# Editing a minibinder against a DUF4440 domain

A tryptophan, set among phenylalanines and acidic side chains, marks the binding site on this DUF4440 domain-containing protein from Bacteroidota. The binder is a helical design of 64 residues. All structures and outcomes here are computed predictions, untested by experiment.

Target sequence: MVIVCCIGGTKVKIKPSLKNPKSEHLSQTSVMKKSVAFLFLLAFNACSDLPSAKELERIKKEVIETELAFTRMAADSRIEAAFLHYAAKDAVLKRGNKLIAGFDSISAYLVENKQAGAELTWYPDFSDVAASGDLAYTYGKFVYSFPDSTGTIRKQEGIFHTVWKRQTDGKWKFVWD

Starting binder: QNYTPMLDAMSVEELEELLKQAEEMLKEAEKNGDGDPEVIEELKALVAQTKDSIKFQNPPYAKQ

Modelled complex:
């Protein structure tokens, strides 16, 4: 009998080997056989239920929809409010050569660096999701503009890369931006 | 005066140092009460434009 189970997301084939000691231990041997069968049954039940390929494609679309909701919120309300809505508790922002780690630090950073008249839009060109279905990344292009102190509209374009993690409530929050 | 072409050629680290120095100069000029008003206005413009160049090179909202 070959048993296949998932350990750490890897399928492992197990071929159990049982020794059958001689007759004076029949009751103990029967208990061992039942215990081994029970342990294999527990091992089968301990294999994680990985999403199917079809479910992973649905999850990729869910992550894209989350990114689109994020850029829409940034356009329809304050940019900093959108970032704080979608930031995980343990999120990290990379800005230049600095890492701003944790929700409270991100909140303080965004409030301190508010930019009146700024506009930020972006579009996800790509998403992919881990086999587990709870970690994903996106990338695409962004456009950022703001009126400077001379009244000139400054405009920057670039590439974004975002890492998303499904929270315990099932919602996606970014852990890296 | 338009400092933007010069400022945009500088690194963020250089801009941050310039901003610190320009703000200190502005504080000293305003504190003494006898600063030339034209010099004070030029320092204010330099400070504001330096802040703009920092935000342009390292935007707080832009996704990286």
């Amino acid at each position: 009998m070959v048993i296949v189970c998932c350990i750490g997301g890897t399928k492992v084939k197990i071929k159990p080997s049982l020794k059958n000691p001689k007759s004076e231990h029949l009751s103990q041997t029967s208990v061992m056989k039942k215990s081994v069968a029970f342990l294999f049954l527990l091992a089968f039940n301990a294999c994680s239920d990985l999403p199917s390929a079809k479910e992973l494609e649905r999850i990729k679309k869910e992550v894209i929809e989350t990114e689109l909701a994020f850029t829409r919120m940034a356009a329809d309300s304050r940019i900093e409010a959108a970032f704080l809505h979608y930031a995980a508790k343990d999120a990290v922002l990379k800005r230049g050569n600095k890492l701003i780690a944790g929700f409270d630090s991100i909140s303080a950073y965004l409030v301190e660096n508010k930019q009146a008249g700024a506009e930020l839009t972006w579009y996800p060109d790509f998403s992919d999701v881990a086999a587990s279905g709870d970690l994903a990344y996106t990338y695409g292009k962004f456009v950022y503009s703001f009126p400077d102190s001379t009244g000139t509209i400054r405009k920057q374009e670039g590439i974004f890369h975002t890492v998303w993690k499904r929270q315990t409530d099932g919602k996606w929050k970014f852990v890296w931006d | 005066q338009n400092y933007t072409p010069m400022l945009d050629a500088m690194s963020v680290e250089e801009l941050e140092e310039l901003l610190k120095q320009a703000e200190e100069m502005l504080k000293e000029a305003e504190k003494n009460g006898d600063g030339d008003p034209e010099v004070i206005e030029e320092l204010k413009a330099l400070v504001a434009q330096t802040k703009d160049s920092i935000k342009f090179q390292n935007p707080p909202y832009a996704k990286q």

The tryptophan is target Trp122, which meets Lys63 in the binder's C-terminal loop. The binder's third helix lies against the target stretch from Phe146 to Gln156. Each candidate is compared with the parent sequence, meaning the best design so far.

1. Per the model, G35A moves binding neither up nor down, and the parent sequence stays. This binder loop position makes no lasting target contact as glycine or alanine.

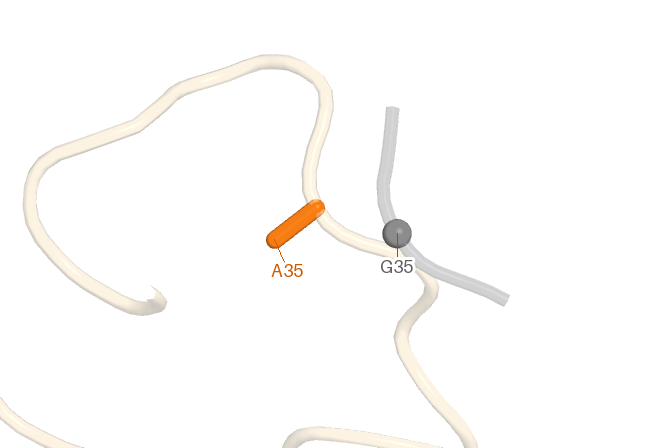
G35A, with no target residue near enough to draw; close-ups show old side chains in gray, new ones in orange and target residues in blue. Only one of the repeated predictions is pictured each time, with dashes for its possible hydrogen bonds; the text counts only contacts that most of the models share.

2. The predicted effect of D8R with D52E is a large reduction in binding, and both are dropped. Binder Asp8, in the first helix, forms a salt bridge with target Arg154, which an arginine would probably repel. Binder Asp52, in the third, hydrogen-bonds to the backbone and side chain of target Ser149. The candidate cannot be placed reliably, and either edit could be responsible.

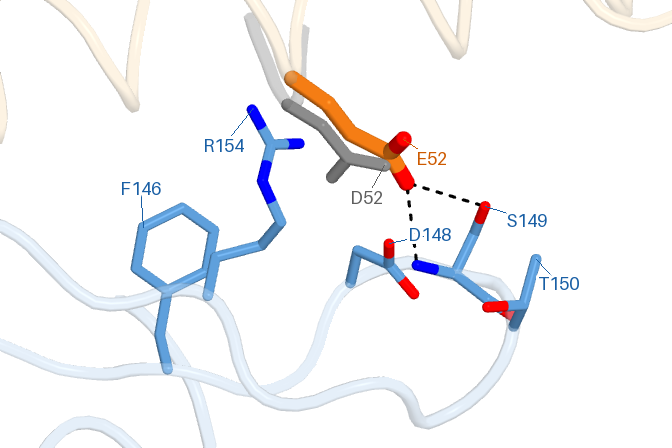
D52E with target Asp148, Ser149 and Arg154.

3. With K20E, the binder is expected to hold the target much as before, so the parent sequence stands. Neither residue engages the target from this second-helix position. Binder Asn58 loses its hydrogen bond to the target's Gly96 backbone, at no evident cost.

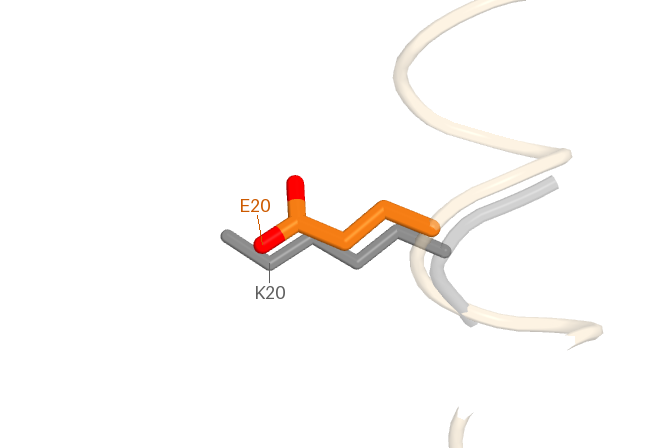
K20E, with no target residue close enough to show.

4. Modelled binding falls sharply after P60R and K63H, which are discarded. In the parent sequence, Pro60 rests against target Tyr109 and Asn113, while Lys63 runs past target Trp122 and Phe160 to pair with Glu67 and Asp177. Histidine is shorter and mostly neutral, so it may miss those acids, but the binder's placement is uncertain and the edits are not separated.

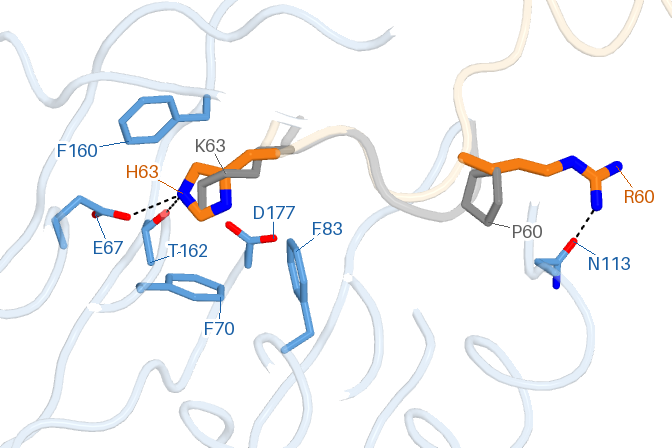
K63H and P60R with target Glu67, Asn113, Phe160 and Asp177.

5. The computed effect of D52S is a reduction in binding, and the aspartate stays. Binder Asp52 sits near the like charge of target Asp148, yet removing its carboxylate leaves no dependable binding geometry. I infer that its hydrogen bonds to target Ser149 outweigh the repulsion.

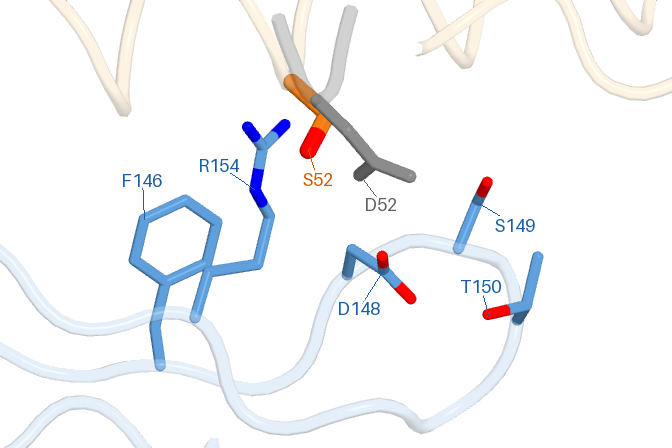
D52S with target Asp148, Ser149 and Thr150.

6. With F56D and P60W, the binder is predicted to bind far less avidly, and neither is kept. Binder Phe56, in the third helix, lies against target Phe146 and Arg154. Aspartate gives up that aromatic surface, while tryptophan puts bulk where a compact proline meets target Tyr109. Either might explain why the model cannot settle on a complex.

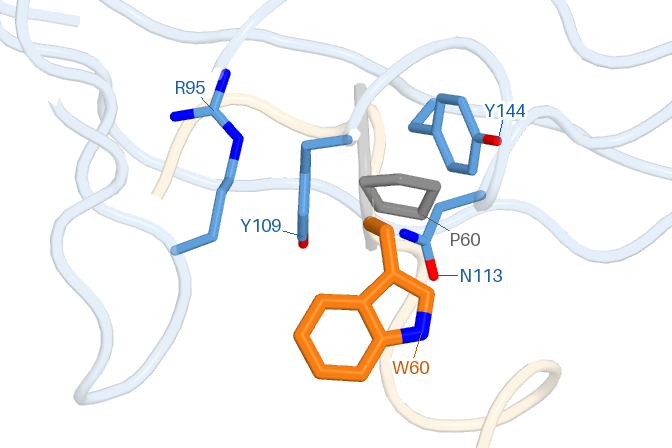
P60W with target Arg95, Tyr109 and Asn113.

7. Per the model, P59K shifts binding downward, leaving the parent sequence in place. Binder Pro59 nestles against target Tyr144 and Gln156. The lysine's contacts cannot be read with confidence, but losing a ring that both touches the target and stiffens the loop is a plausible cause.

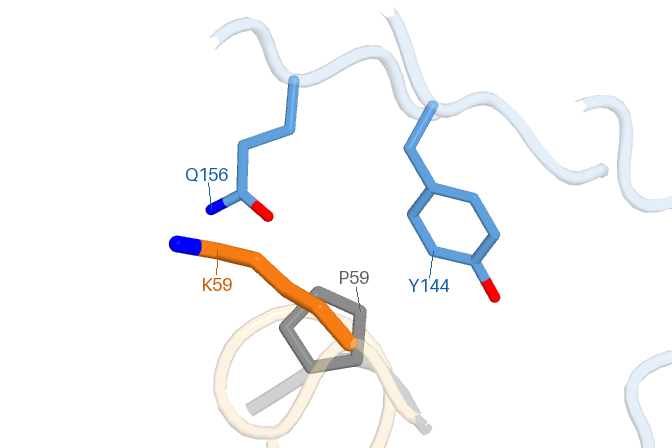
P59K with target Tyr144 and Gln156.

8. The predicted effect of Q57K with Y61E is improved binding, and this candidate becomes the parent sequence. Binder Lys57 grazes target Gln156, which binder Pro59 now leaves. Glu61 keeps the tyrosine's contact with target Ile79 and its hydrogen bond to the Gln115 backbone, adding contact with Lys114 and a hydrogen bond to Tyr144. However, it loses target Leu110 and Ala118, and swaps a hydrogen bond to Glu80 for a nearby like charge. These mixed changes do not clearly explain the gain, and neither edit is tested alone.

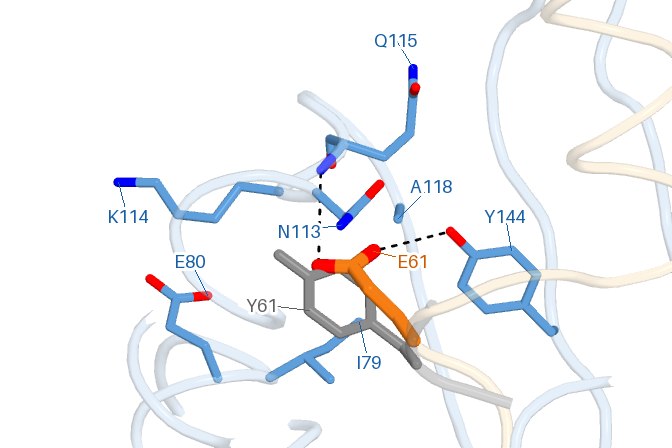
Y61E with target Ile79, Glu80, Lys114, Gln115 and Tyr144.

9. With D36S, the binder should, by prediction, bind about as before, and the edit is not adopted. Neither side chain at this binder loop position keeps contact with the target.

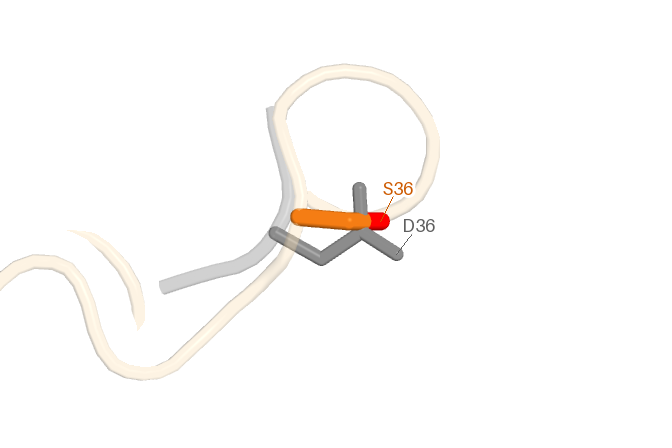
D36S, with no target residue within drawing range.

10. Computed binding drops steeply after D52G and F56W, so both are set aside. Glycine removes the side chain that hydrogen-bonds to target Ser149 and tends to loosen a helix, while tryptophan may crowd target Phe146 and Arg154. Without a trustworthy complex, their shares of the loss are unknown.

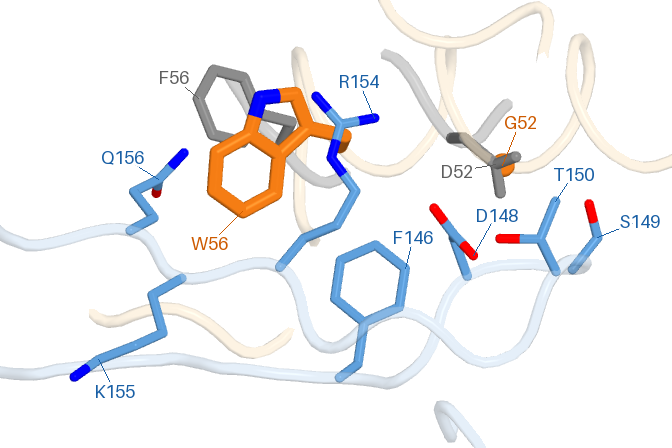
F56W and D52G with target Phe146, Ser149 and Arg154.

11. The modelled effect of K55N is an improvement in binding, and it is carried forward. Like the lysine, Asn55 in the binder's third helix touches target Phe146 and hydrogen-bonds to Gln115. It also bonds to target Tyr144, which binder Glu61 releases. A short amide that can both donate and accept hydrogen bonds seems well suited to this spot.

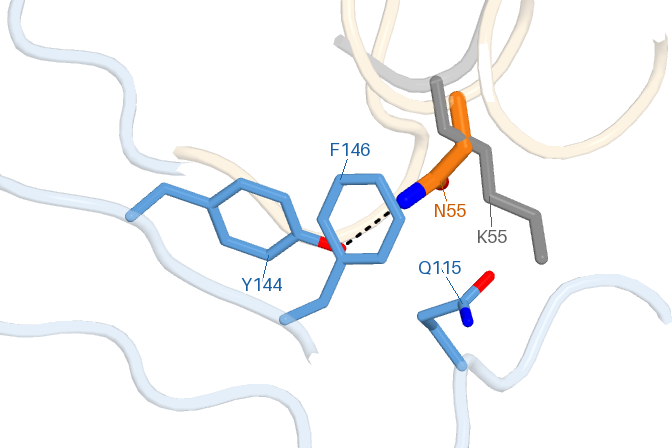
K55N with target Gln115, Tyr144 and Phe146.

12. With E16D and Q64P, the binder is expected to bind less avidly, and the parent sequence is retained. The shorter Asp16, in the second helix, loses a glancing contact with target Lys98. Pro64 still touches target Arg95 but loses the glutamine's backbone hydrogen bond with His161, consistent with proline lacking an amide hydrogen. Binder Lys63 also loses packing against target Phe83, Leu120 and Asp177. I suspect the terminal edit, though it is not isolated.

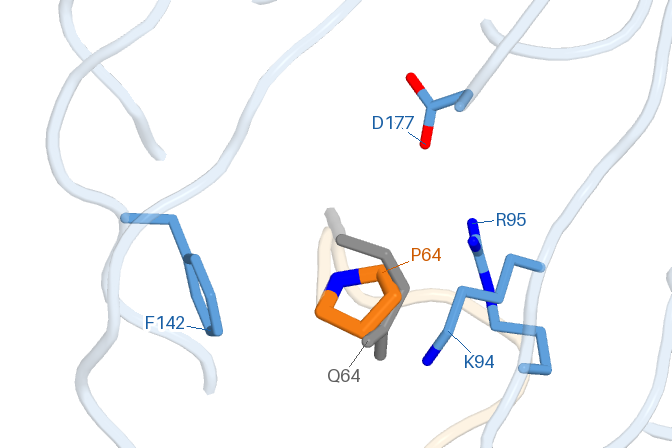
Q64P with target Lys94, Arg95 and Asp177.

13. Per the model, E16V and K63L send binding far downward, and both are dropped. Val16 makes no lasting target contact. Leu63 still meets target Leu120 and Phe160, but loses the salt bridges to Glu67 and Asp177, the hydrogen bond to Thr162 and contacts including Trp122. Binder Asn58 also lets go of target Gly96. Despite the paired edit, this suggests that the pocket needs charge as well as hydrophobic surface.

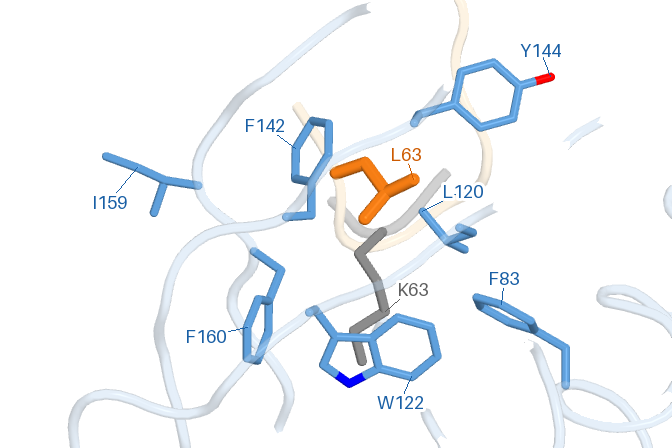
K63L with target Phe83, Leu120, Trp122 and Phe160.

14. The predicted effect of N55W with A62E is a large loss of binding, so the parent sequence remains. Tryptophan replaces the compact amide bonded to target Gln115 and Tyr144, and glutamate puts a charge where binder Ala62 tucks against target Phe142 and Tyr144. Either could be a poor fit, but the model offers no reliable arrangement to inspect.

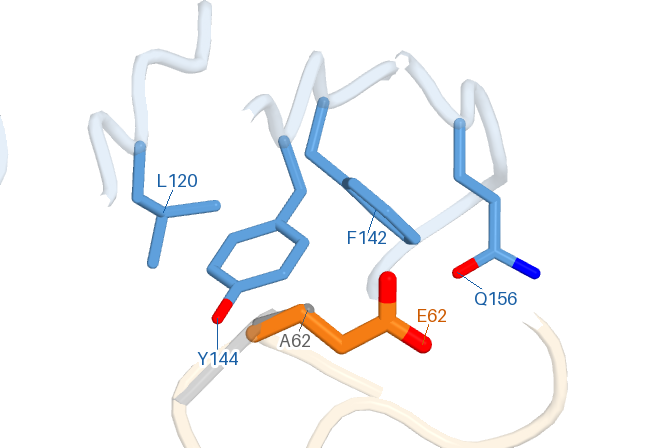
A62E with target Leu120, Phe142 and Tyr144.

15. With P5A and K63R, the binder is predicted to bind more avidly, giving a new parent sequence. Binder position 5, in the first helix, stays clear of the target. Arg63 preserves the links to target Glu67, Asp177 and Thr162, and trades contact with Leu120 for Phe70. Binder Gln64 gains hydrogen bonds to target Lys94 and the Gly96 backbone. A flat, charged guanidinium plausibly suits this aromatic and acidic pocket, although P5A may contribute too.

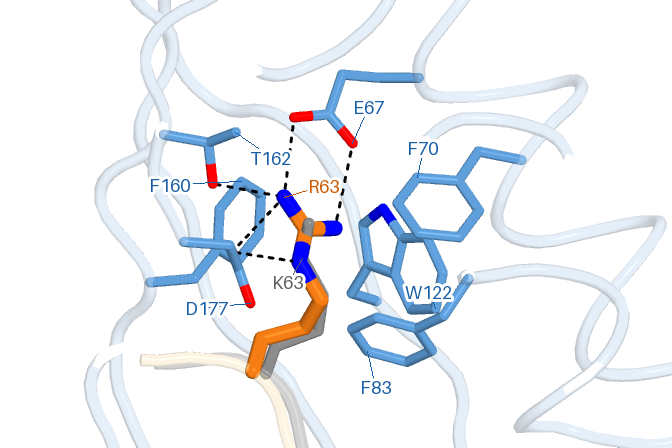
K63R with target Glu67, Phe70, Trp122 and Asp177.

16. Modelled binding declines sharply after T4E and D52H, and neither is retained. Binder Thr4, in the first helix, only brushes target Thr150 and Arg154, whereas Asp52 holds Ser149. The candidate's position is unresolved and the edits are confounded, but every replacement of Asp52 tried so far accompanies a predicted loss.

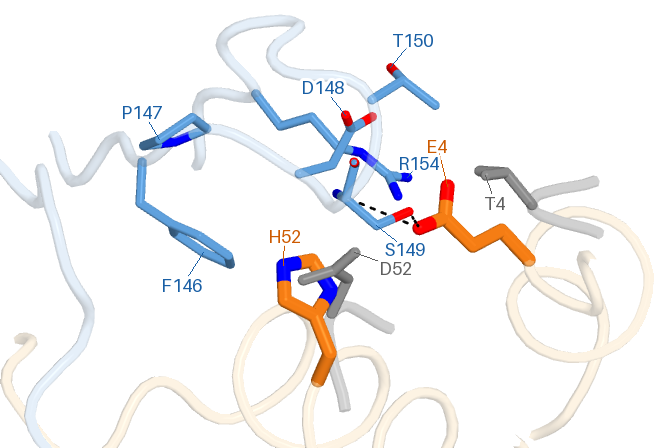
D52H and T4E with target Asp148, Ser149, Thr150 and Arg154.

17. The computed effect of E61P is a large reduction in binding, so the glutamate stays. Pro61 keeps target Ile79, adds Phe83 and Tyr144, and makes a backbone hydrogen bond to Arg95, but loses the bond to the Gln115 backbone. Binder Asn55 gains packing against target Tyr144 as Ala62 loses it, and Arg63 slips from target Trp122 and Phe142. The rigid ring probably distorts the loop at the expense of its neighbors.

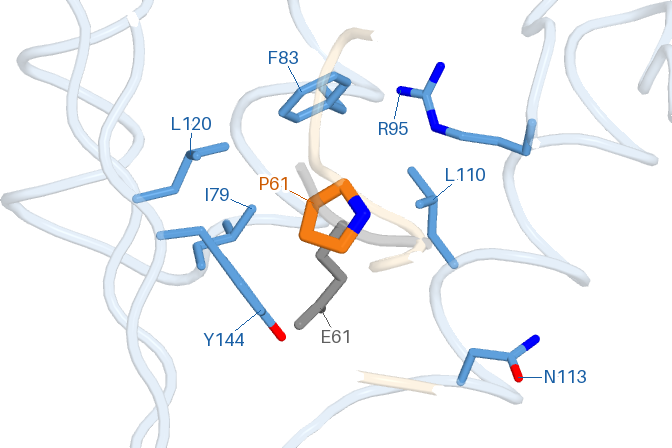
E61P with target Ile79, Phe83, Arg95 and Tyr144.

The best design is candidate 15, which carries P5A, K55N, Q57K, Y61E and K63R. Its interface is modelled with confidence, and its predicted binding is far better than that of the starting binder.

Final binder: QNYTAMLDAMSVEELEELLKQAEEMLKEAEKNGDGDPEVIEELKALVAQTKDSINFKNPPEARQ

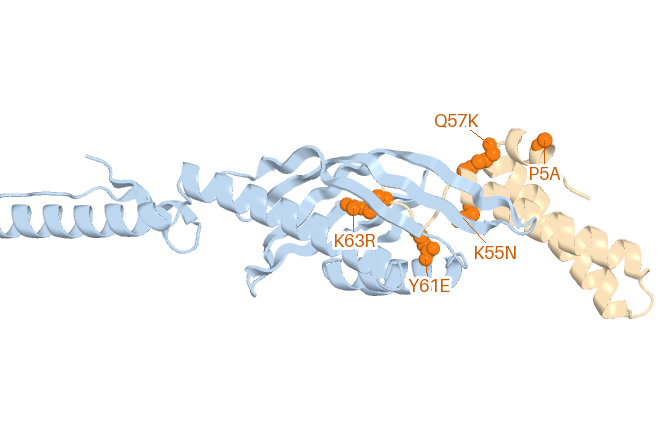
The final complex, with the target pale blue, the binder pale orange and side chains that differ from the start as orange spheres.

For this target, the predictions favor an interface carried by the binder's third helix and C-terminal loop. Binder position 63 calls for a long, positive side chain, arginine in the best design, that passes target Trp122 to reach Glu67 and Asp177. Single edits support aspartate at binder position 52 for target Ser149, asparagine at 55 and proline at 59 beside target Tyr144, and glutamate over proline at 61. Paired edits argue more tentatively for keeping binder Asp8, Phe56, Pro60, Ala62 and Gln64. The predictions discourage a short or uncharged residue at binder position 63, new prolines at 61 or 64, and added bulk at 55, 56 or 60. The edits tried at binder positions 20, 35 and 36, clear of the interface, make little predicted difference.